The target is pyridoxine/pyridoxamine 5'-phosphate oxidase, a bacterial enzyme of vitamin B6 metabolism. Its site spans helices, the loop joining two of them, and a neighboring patch of strands. The ligand is a 69-residue minibinder. All structures and binding effects described here are computed, not measured.

Target sequence: MENFSEKIQSLRNEYSDLDLTSEDLNQDPITQFTKWLDEAIETQIYEPNAMVLATVDDNAPRSRYVLFKNIVNDNLIFHTHYESPKAVEIFANPNVSGIFYWAEIHRQVRFQGIARKADSQVSDEYFKTRPRGGQLSALASAQSNIISSREDVTNKIDELEKEYEGKEIPRPDFWGGFAIEVNYWEFWQGRRNRTHDRFCYKPEDNSWKIERMSP

Starting binder, the initial template: GPVRVELEVEGETYEFVMYNDDEIEEAILDLADMIEEAKKNGASEEDIEKLQRAIRRLFRVLAGDDDFD

Here is the predicted structure of the unmutated complex.
């Protein structure tokens, strides 16, 4: 039997025949990103909008998966509870980085940027798209800090259902979006039997400078 | 994949594995029952808070929070 290290070291995958050249790249990194995301969706990659988001917590890196949901004014949008650890970290230090990994097509998209609370209108519009039961659960989450019994839970749900019967459920202030203004992109394409393709986008005046990077 | 909650209350370990919203709703009610029982047993405020946090987390899951935190 292989020991643990041998098992890990023996994991291998064969990469794509496709390559990535500077002629293939869109000058606008948002357009390039959405093109690759569309291709991941067409390939039926599981949760292709899932990204690892890295934040800073008192000089320590933290990371977790979040779901990318929208682009608004060239900002990447995701939603969360504003009292969650990631939100508290972003409020204290807005510098973030992230990565999308689409293993089946051997692609990665990396970015760095500044995250800020999304405009309330952006958050409200997304909240309205959620199932009504989920909207009520969001309100219940905000109001469940003093639960002492099963009856407390059922009473809370009944009260909320009664209060909002026939009404639009408002987005609670503690829940909403973050908008990430990206100032660095990397597009990576794995290649069979060759050095992998990697290009970065960095701001230059009112546009982007694209450079090929070493793997 | 399933939602998983594991916590230790009054020296006992409990695990909930939930595959759908109905199971999450039932887990919330079971956790609330556990709070009531723990209070009767004189459990620490820390143990009570663990149970309350689990309930809050499960409501967030039902709300469809778009993260894995």
């Amino acid at each position: 039997m292989e020991n643990f290290s041998e098992k890990i070291q023996s994991l291998r995958n064969e990469y794509s025949d496709l390559d990535l050249t500077s002629e293939d790249l869109n000058q606008d990194p948002i357009t390039q990103f959405t093109k690759w995301l569309d291709e991941a969706i067409e390939t039926q990659i599981y949760e292709p909008n899932a990204m690892v988001l890295a934040t800073v917590d008192d000089n320590a890196p933290r990371s977790r998966y979040v779901l990318f949901k929208n682009i608004v004014n060239d900002n990447l949008i995701f939603h969360t509870h504003y009292e969650s650890p990631k939100a508290v970290e972003i409020f204290a230090n807005p510098n973030v980085s992230g990565i999308f990994y689409w293993a089946e097509i051997h692609r990665q998209v990396r970015f760095q940027g500044i995250a800020r609370k999304a405009d309330s209108q952006v958050s409200d519009e997304y909240f309205k798209t959620r199932p009504r039961g989920g909207q009520l659960s969001a309100l219940a989450s905000a109001q469940s800090n003093i639960i002492s019994s099963r009856e407390d839970v059922t009473n809370k749900i009944d009260e909320l259902e009664k209060e909002y019967e026939g009404k639009e459920i408002p987005r609670p202030d503690f829940w909403g979006g973050f908008a990430i203004e990206v100032n660095y992109w990397e597009f990576w394409q794995g290649r069979r039997n060759r050095t992998h393709d990697r290009f970065c986008y960095k701001p230059e005046d009112n546009s982007w400078k694209i450079e090929r990077m070493s793997p | 994949g399933p939602v998983r909650v594991e916590l230790e209350v009054e020296g006992e370990t409990y695990e909930f594995v939930m595959y759908n919203d109905d199971e999450i709703e039932e887990a919330i009610l079971d956790l609330a029952d556990m709070i009531e029982e723990a209070k009767k047993n004189g459990a620490s405020e820390e143990d009570i808070e663990k149970l309350q946090r689990a309930i809050r987390r499960l409501f967030r899951v039902l709300a469809g929070d778009d993260d894995f935190d």

The first candidate has methionine in place of binder Ile35, which touches target Ile147 and Ser148, and leucine in place of Phe59, which rests against target Ser137, Ala140, Ser141 and Ile157. The pair is predicted to diminish binding. Met35 keeps both partners, but Leu59 loses Ser137 and Ile157. Leucine may be too short here, though neither substitution is tested alone.

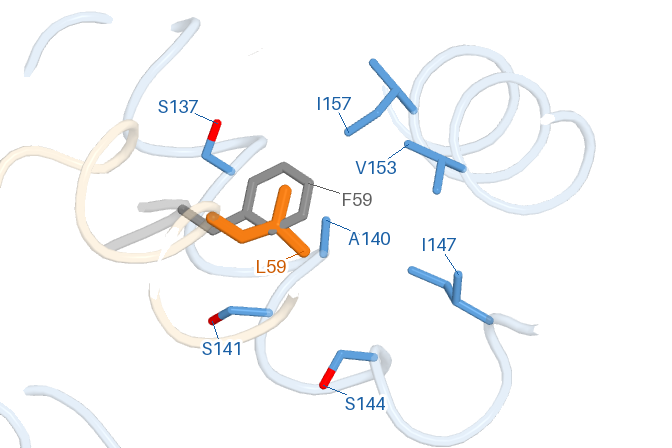
Leucine in place of Phe59 near target Ser137, Ala140, Ser141 and Ile157, with the old side chain gray, the new one orange and target residues blue. Here and below, any dashes link polar atoms that lie close in one sampled model; the text follows the consensus of the predictions, so the two can differ.

Tryptophan in place of Phe68 alters a binder tail residue that lies against target Tyr65 and Leu67 and forms a backbone hydrogen bond with Tyr65. Expected affinity is about the same, and the template stays. The larger ring keeps both neighbors but loses the bond, apparently finding nothing extra to fill.

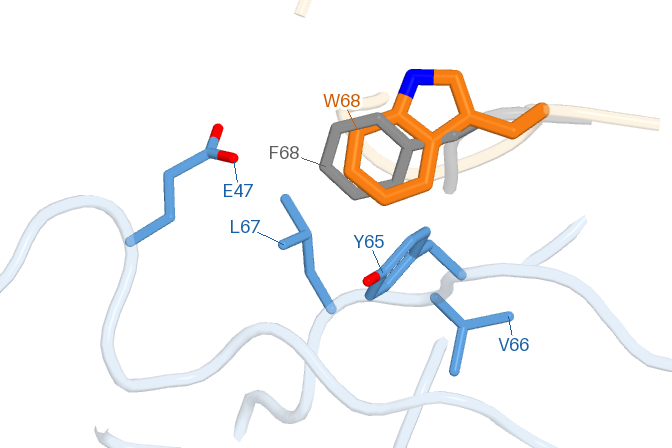
Tryptophan in place of Phe68, with target Tyr65 and Leu67.

Binder Asp66 forms salt bridges with target Lys69 and Arg130 and hydrogen bonds with Leu67 and Tyr126. Asparagine in its place leaves predicted binding essentially unchanged and is not retained. Asn66 only grazes Leu67, while binder Asp69 gains a bridge to target Arg64. Such rearrangement may offset the losses.

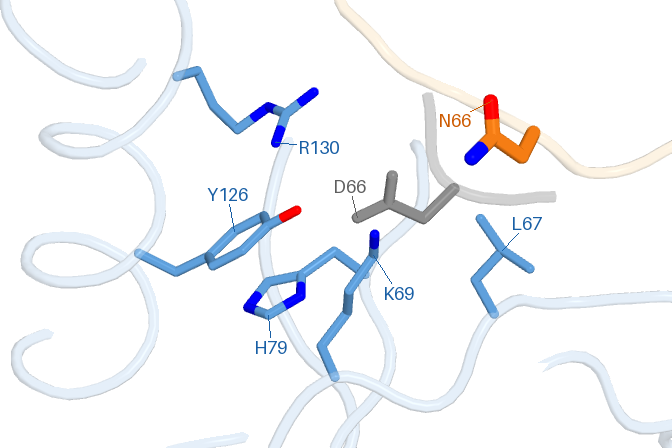
Asparagine in place of Asp66, with target Leu67, Lys69, Tyr126 and Arg130.

Methionine in place of Phe59 changes the second-helix residue facing target Ser137, Ala140, Ser141 and Ile157. This is predicted to boost binding, and the candidate becomes the template. Met59 gives up Ile157, but binder Arg60 gains a hydrogen bond to the backbone of target Ser141, and binder Leu62 reaches Ser137. A long, flexible side chain probably lets the helix settle better than a rigid ring does.

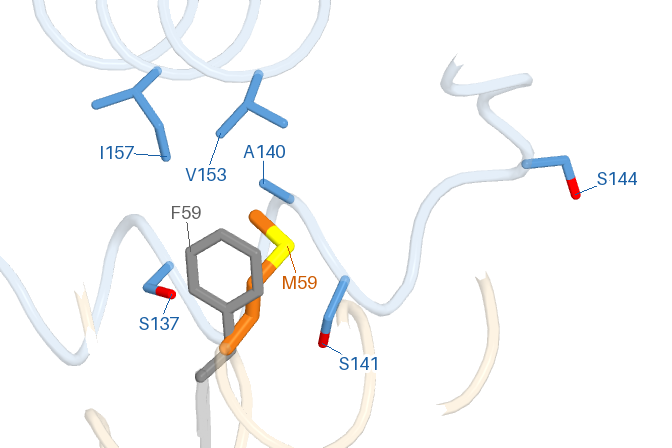
Methionine in place of Phe59, with target Ser137, Ala140, Ser141 and Ile157.

On the binder's first helix, leucine in place of Ala32 accompanies valine in place of Ile35. The alanine touches target Ser149 and Arg150, and the isoleucine touches Ile147 and Ser148. Together the substitutions are expected to reduce affinity sharply, and the complex can no longer be modelled reliably. Crowding at 32, lost coverage at 35, or both could be responsible.

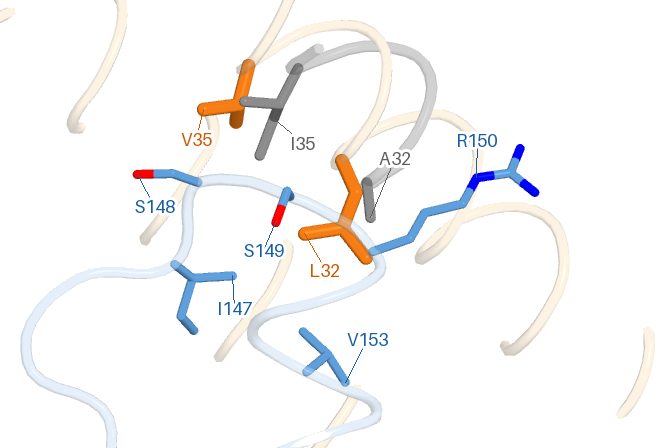
Leucine in place of Ala32 and valine in place of Ile35, with target Ile147, Ser148, Ser149 and Arg150.

Glutamate in place of Lys39 reverses the charge of a binder residue hydrogen-bonded to target Ser148. Predicted binding holds steady, so the template stands. Glu39 also bonds to the serine, whose hydroxyl can act as either donor or acceptor.

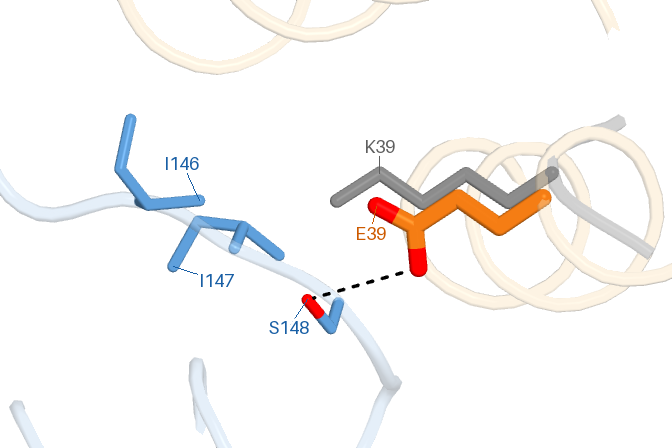
Glutamate in place of Lys39, with target Ile146, Ile147 and Ser148.

The next candidate has valine in place of Ala63, whose backbone bonds to target Arg130, and asparagine in place of Asp67, which engages target Thr80 and Lys86. It is expected to enhance affinity, and both substitutions enter the template. Val63 keeps the bond and nestles against target Phe127, Arg130 and Trp175. Asn67 has no lasting partner, but binder Asp66 now serves Thr80 and Lys86, and Asp65 engages target Lys69 and Tyr126. Filling an aromatic pocket is a plausible cause, although the shifted tail may contribute.

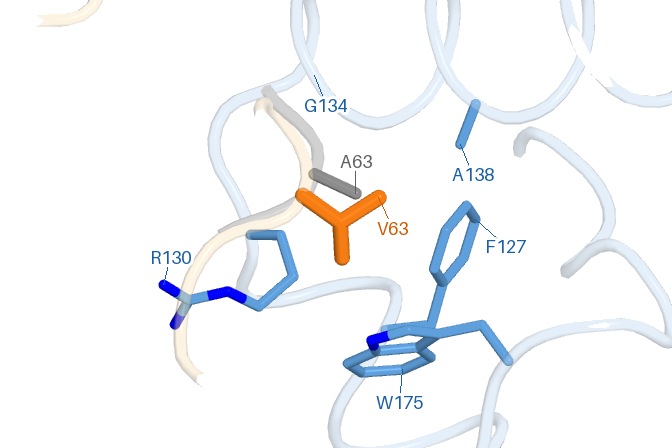
Valine in place of Ala63, with target Phe127, Arg130 and Trp175.

Serine in place of Leu29 shortens a binder side chain lying across target Arg150 and Val153. The change is predicted to diminish binding. Ser29 misses Val153, and binder Asp30 loses its salt bridge to Arg150, suggesting that leucine's nonpolar bulk helps seat the first helix.

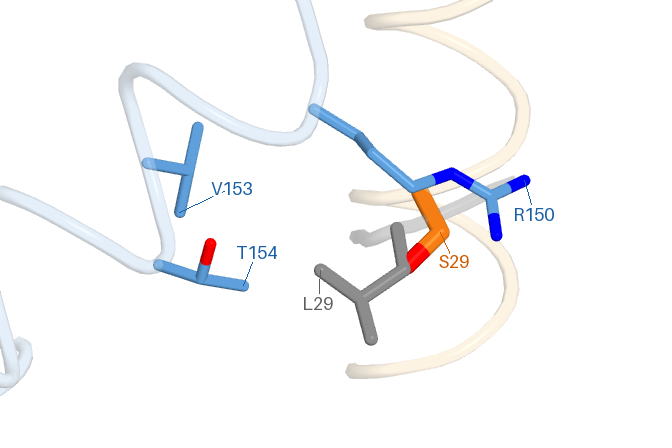
Serine in place of Leu29, with target Arg150, Val153 and Thr154.

Tryptophan in place of Arg60 is paired with alanine in place of Val63. The arginine contacts target His81, Ser141 and Phe174 and bridges to Glu83, while the valine sits by target Phe127, Arg130 and Trp175. The combination is expected to reduce affinity. Trp60 bonds to His81 and Ser141 but cannot form the salt bridge, and Ala63 retains only Trp175. Either loss could matter.

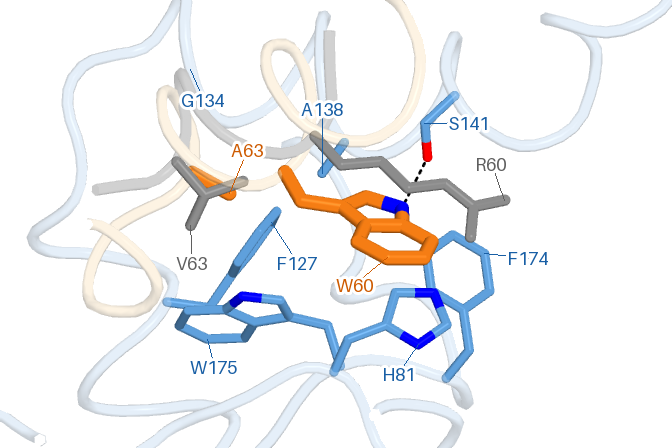
Tryptophan in place of Arg60 and alanine in place of Val63, with target His81, Phe127, Ser141, Phe174 and Trp175.

Binder Val61 only brushes target His81. With histidine in its place, predicted affinity is much as before, and the template is kept. His61 is equally peripheral, which probably explains the tolerance.

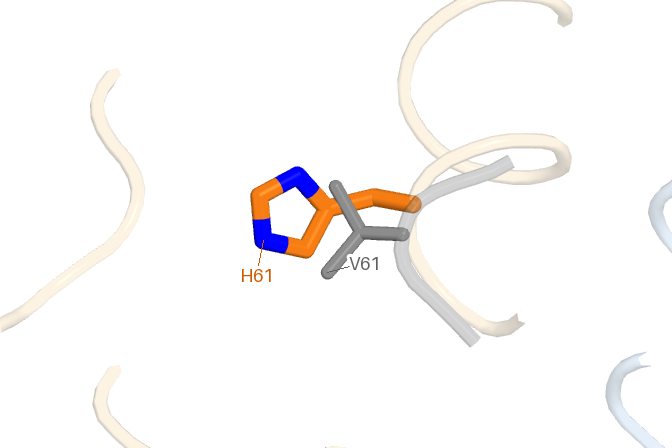
Histidine in place of Val61, with no target residue close enough to be drawn.

Tyrosine in place of Gln52 replaces a binder residue hydrogen-bonded to the backbone of target Ile147. No clear change in binding is predicted, and glutamine remains. Tyr52 preserves the bond and leans on Ile147, but binder Glu36 loses its backbone bond to target Ser148, perhaps cancelling the gain.

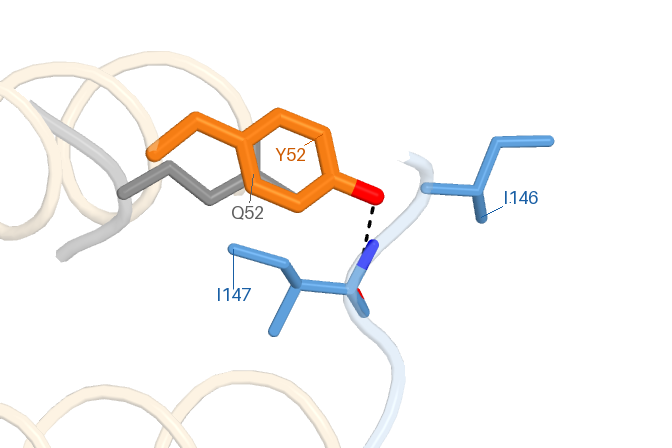
Tyrosine in place of Gln52, with target Ile146 and Ile147.

Leucine in place of Lys39 removes the binder amine that bonds to target Ser148. Expected affinity stays level, as with glutamate, and the template is unaltered. Leu39 still touches the serine, so the hydrogen bond appears dispensable.

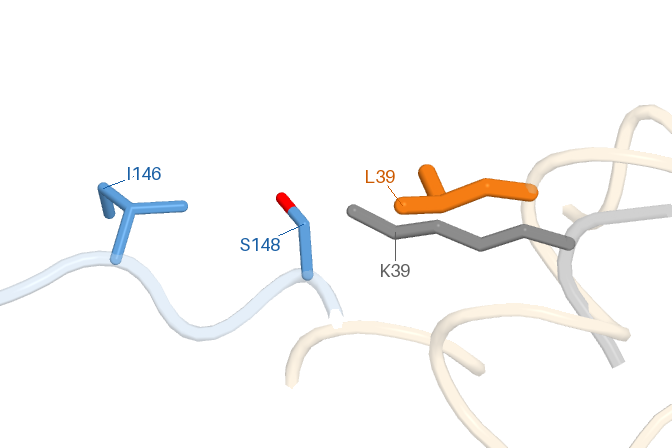
Leucine in place of Lys39, with target Ile146 and Ser148.

Another candidate carries serine in place of Met59, which covers target Ser137, Ala140 and Ser141, and glutamine in place of Asp69, which bridges to target Lys86. It is predicted to diminish binding greatly, and no dependable bound arrangement emerges. Serine probably leaves the target helix uncovered, though the lost charge is not tested separately.

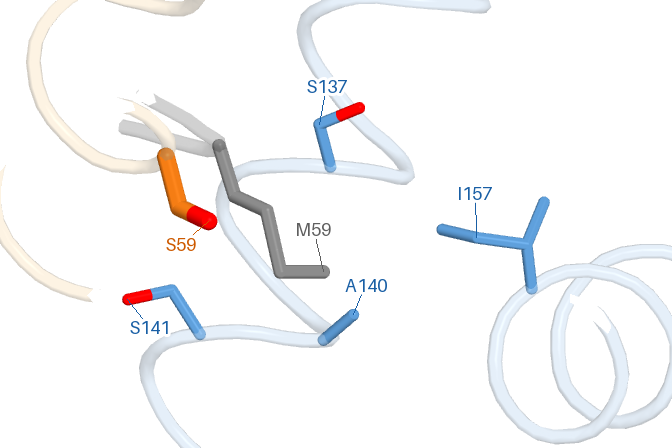
Serine in place of Met59, with target Ser137, Ala140, Ser141 and Ile157.

Phenylalanine in place of Met59, beside target Ser137, Ala140 and Ser141, comes with lysine in place of Val63, beside target Phe127, Arg130 and Trp175. A large drop in affinity is expected. Phe59 regains Ile157, but Lys63 touches only target Gly133, and binder Arg60 loses its bonds to Ser141. A positive charge likely suits neither the aromatic pocket nor the nearby arginine, compounding the cost of giving up methionine.

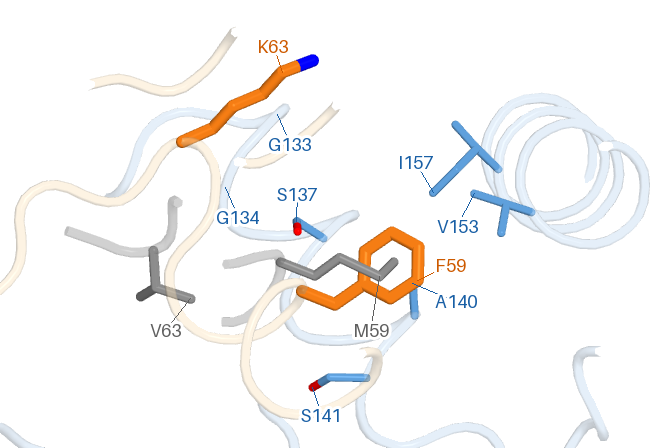
Phenylalanine in place of Met59 and lysine in place of Val63, with target Gly133, Ser137, Ser141 and Ile157.

Histidine in place of Asp33, a salt-bridge partner of target Arg150, is combined with alanine in place of Val63, the occupant of the target's aromatic pocket. The pair is predicted to diminish binding. His33 touches Arg150 without the bridge, and Ala63 reaches only target Ala138. Both alanine reversions are consistent with a preference for valine, but neither isolates it.

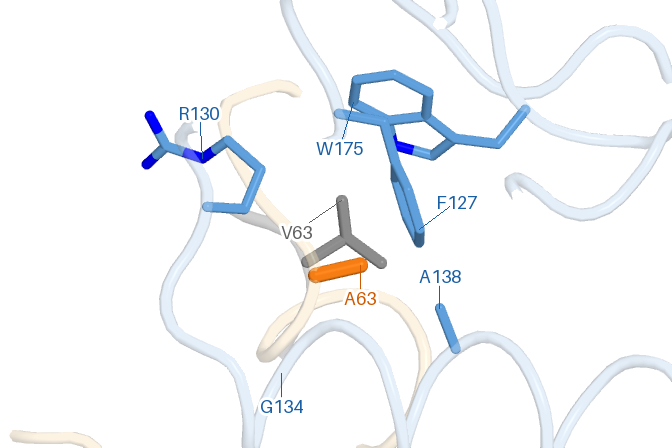
Alanine in place of Val63, with target Phe127, Arg130, Ala138 and Trp175.

Phenylalanine in place of Met59 is next joined by tyrosine in place of Phe68. The methionine meets target Ser137, Ala140 and Ser141, and Phe68 meets target Tyr65 and Leu67. This candidate is expected to reduce affinity. Tyr68 trades Leu67 for a hydrogen bond to target Glu47. Phe59 keeps the same neighbors, but binder Arg60 again loses its bond to the Ser141 backbone, in keeping with the earlier advantage of methionine.

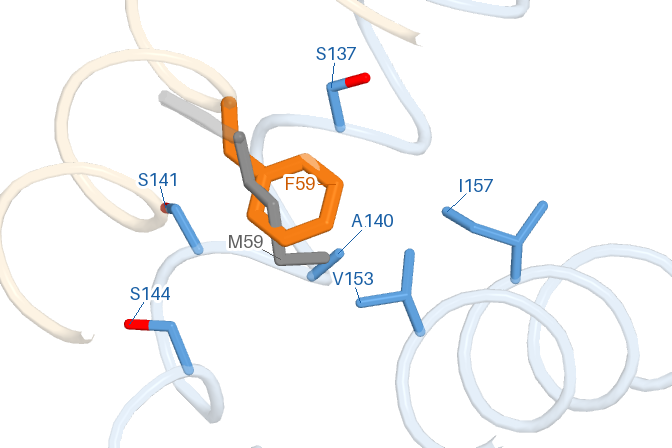
Phenylalanine in place of Met59, with target Ser137, Ala140, Ser141 and Ile157.

Methionine in place of Phe68 and asparagine in place of Asp69 change the binder's tip, which touches target Tyr65 and Leu67 and bridges to Lys86. Predicted binding is little affected, and the template stays. Met68 makes no persistent contact, and Asn69 only skims target Arg64 and Lys86, implying that the tip contributes little.

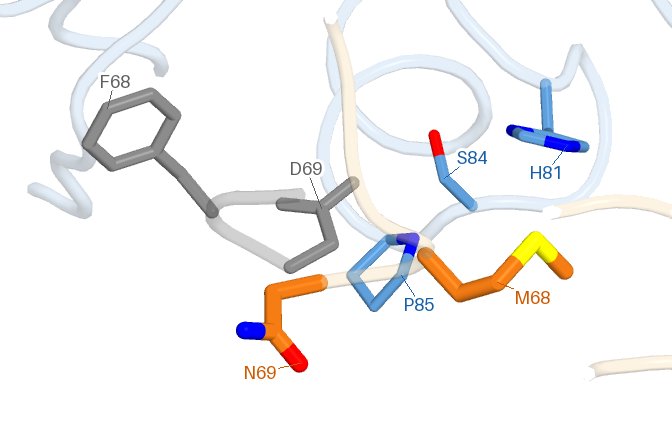
Methionine in place of Phe68 and asparagine in place of Asp69, with the old binder overlaid on the new pose near target His81, Ser84 and Pro85.

The best design overall carries Met59, Val63 and Asn67. It is predicted to bind far better than the starting binder, through a confidently modelled interface.

Final sequence: GPVRVELEVEGETYEFVMYNDDEIEEAILDLADMIEEAKKNGASEEDIEKLQRAIRRLMRVLVGDDNFD

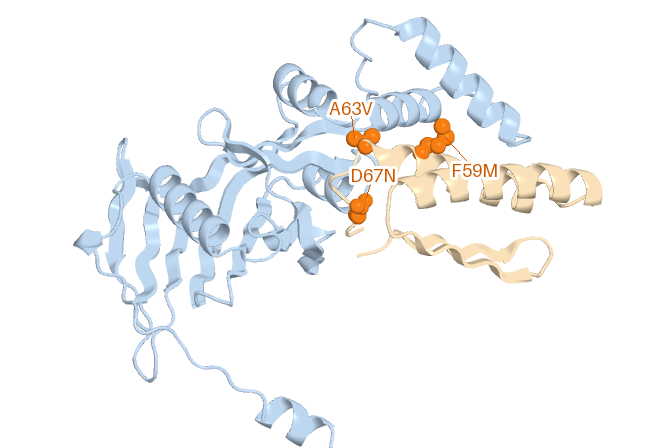
The final complex, with the target pale blue, the binder pale orange and side chains that differ from the start as orange spheres.

The predictions favor an interface carried by the binder's two helices. On the second, they favor flexible, nonpolar methionine at 59 against target Ser137, Ala140 and Ser141, and compact valine at 63 against target Phe127 and Trp175, with Arg60 reaching target Glu83 and Ser141. On the first, they favor leucine at 29 over target Val153, aspartates at 30 and 33 beside target Arg150, small alanine at 32 and isoleucine at 35. Of these, only 29 and 59 are tested singly, and 30 is never varied.

Binder positions 39, 52 and 61 tolerate the alternatives tried, as does much of the acidic tail, which appears to exchange partners among the target's basic residues. The predictions argue against serine at 29 and phenylalanine at 59. On the evidence of paired substitutions, they also discourage leucine or serine at 59, alanine or lysine at 63, removing the charges at 33 or 60, and enlarging 32 while shortening 35.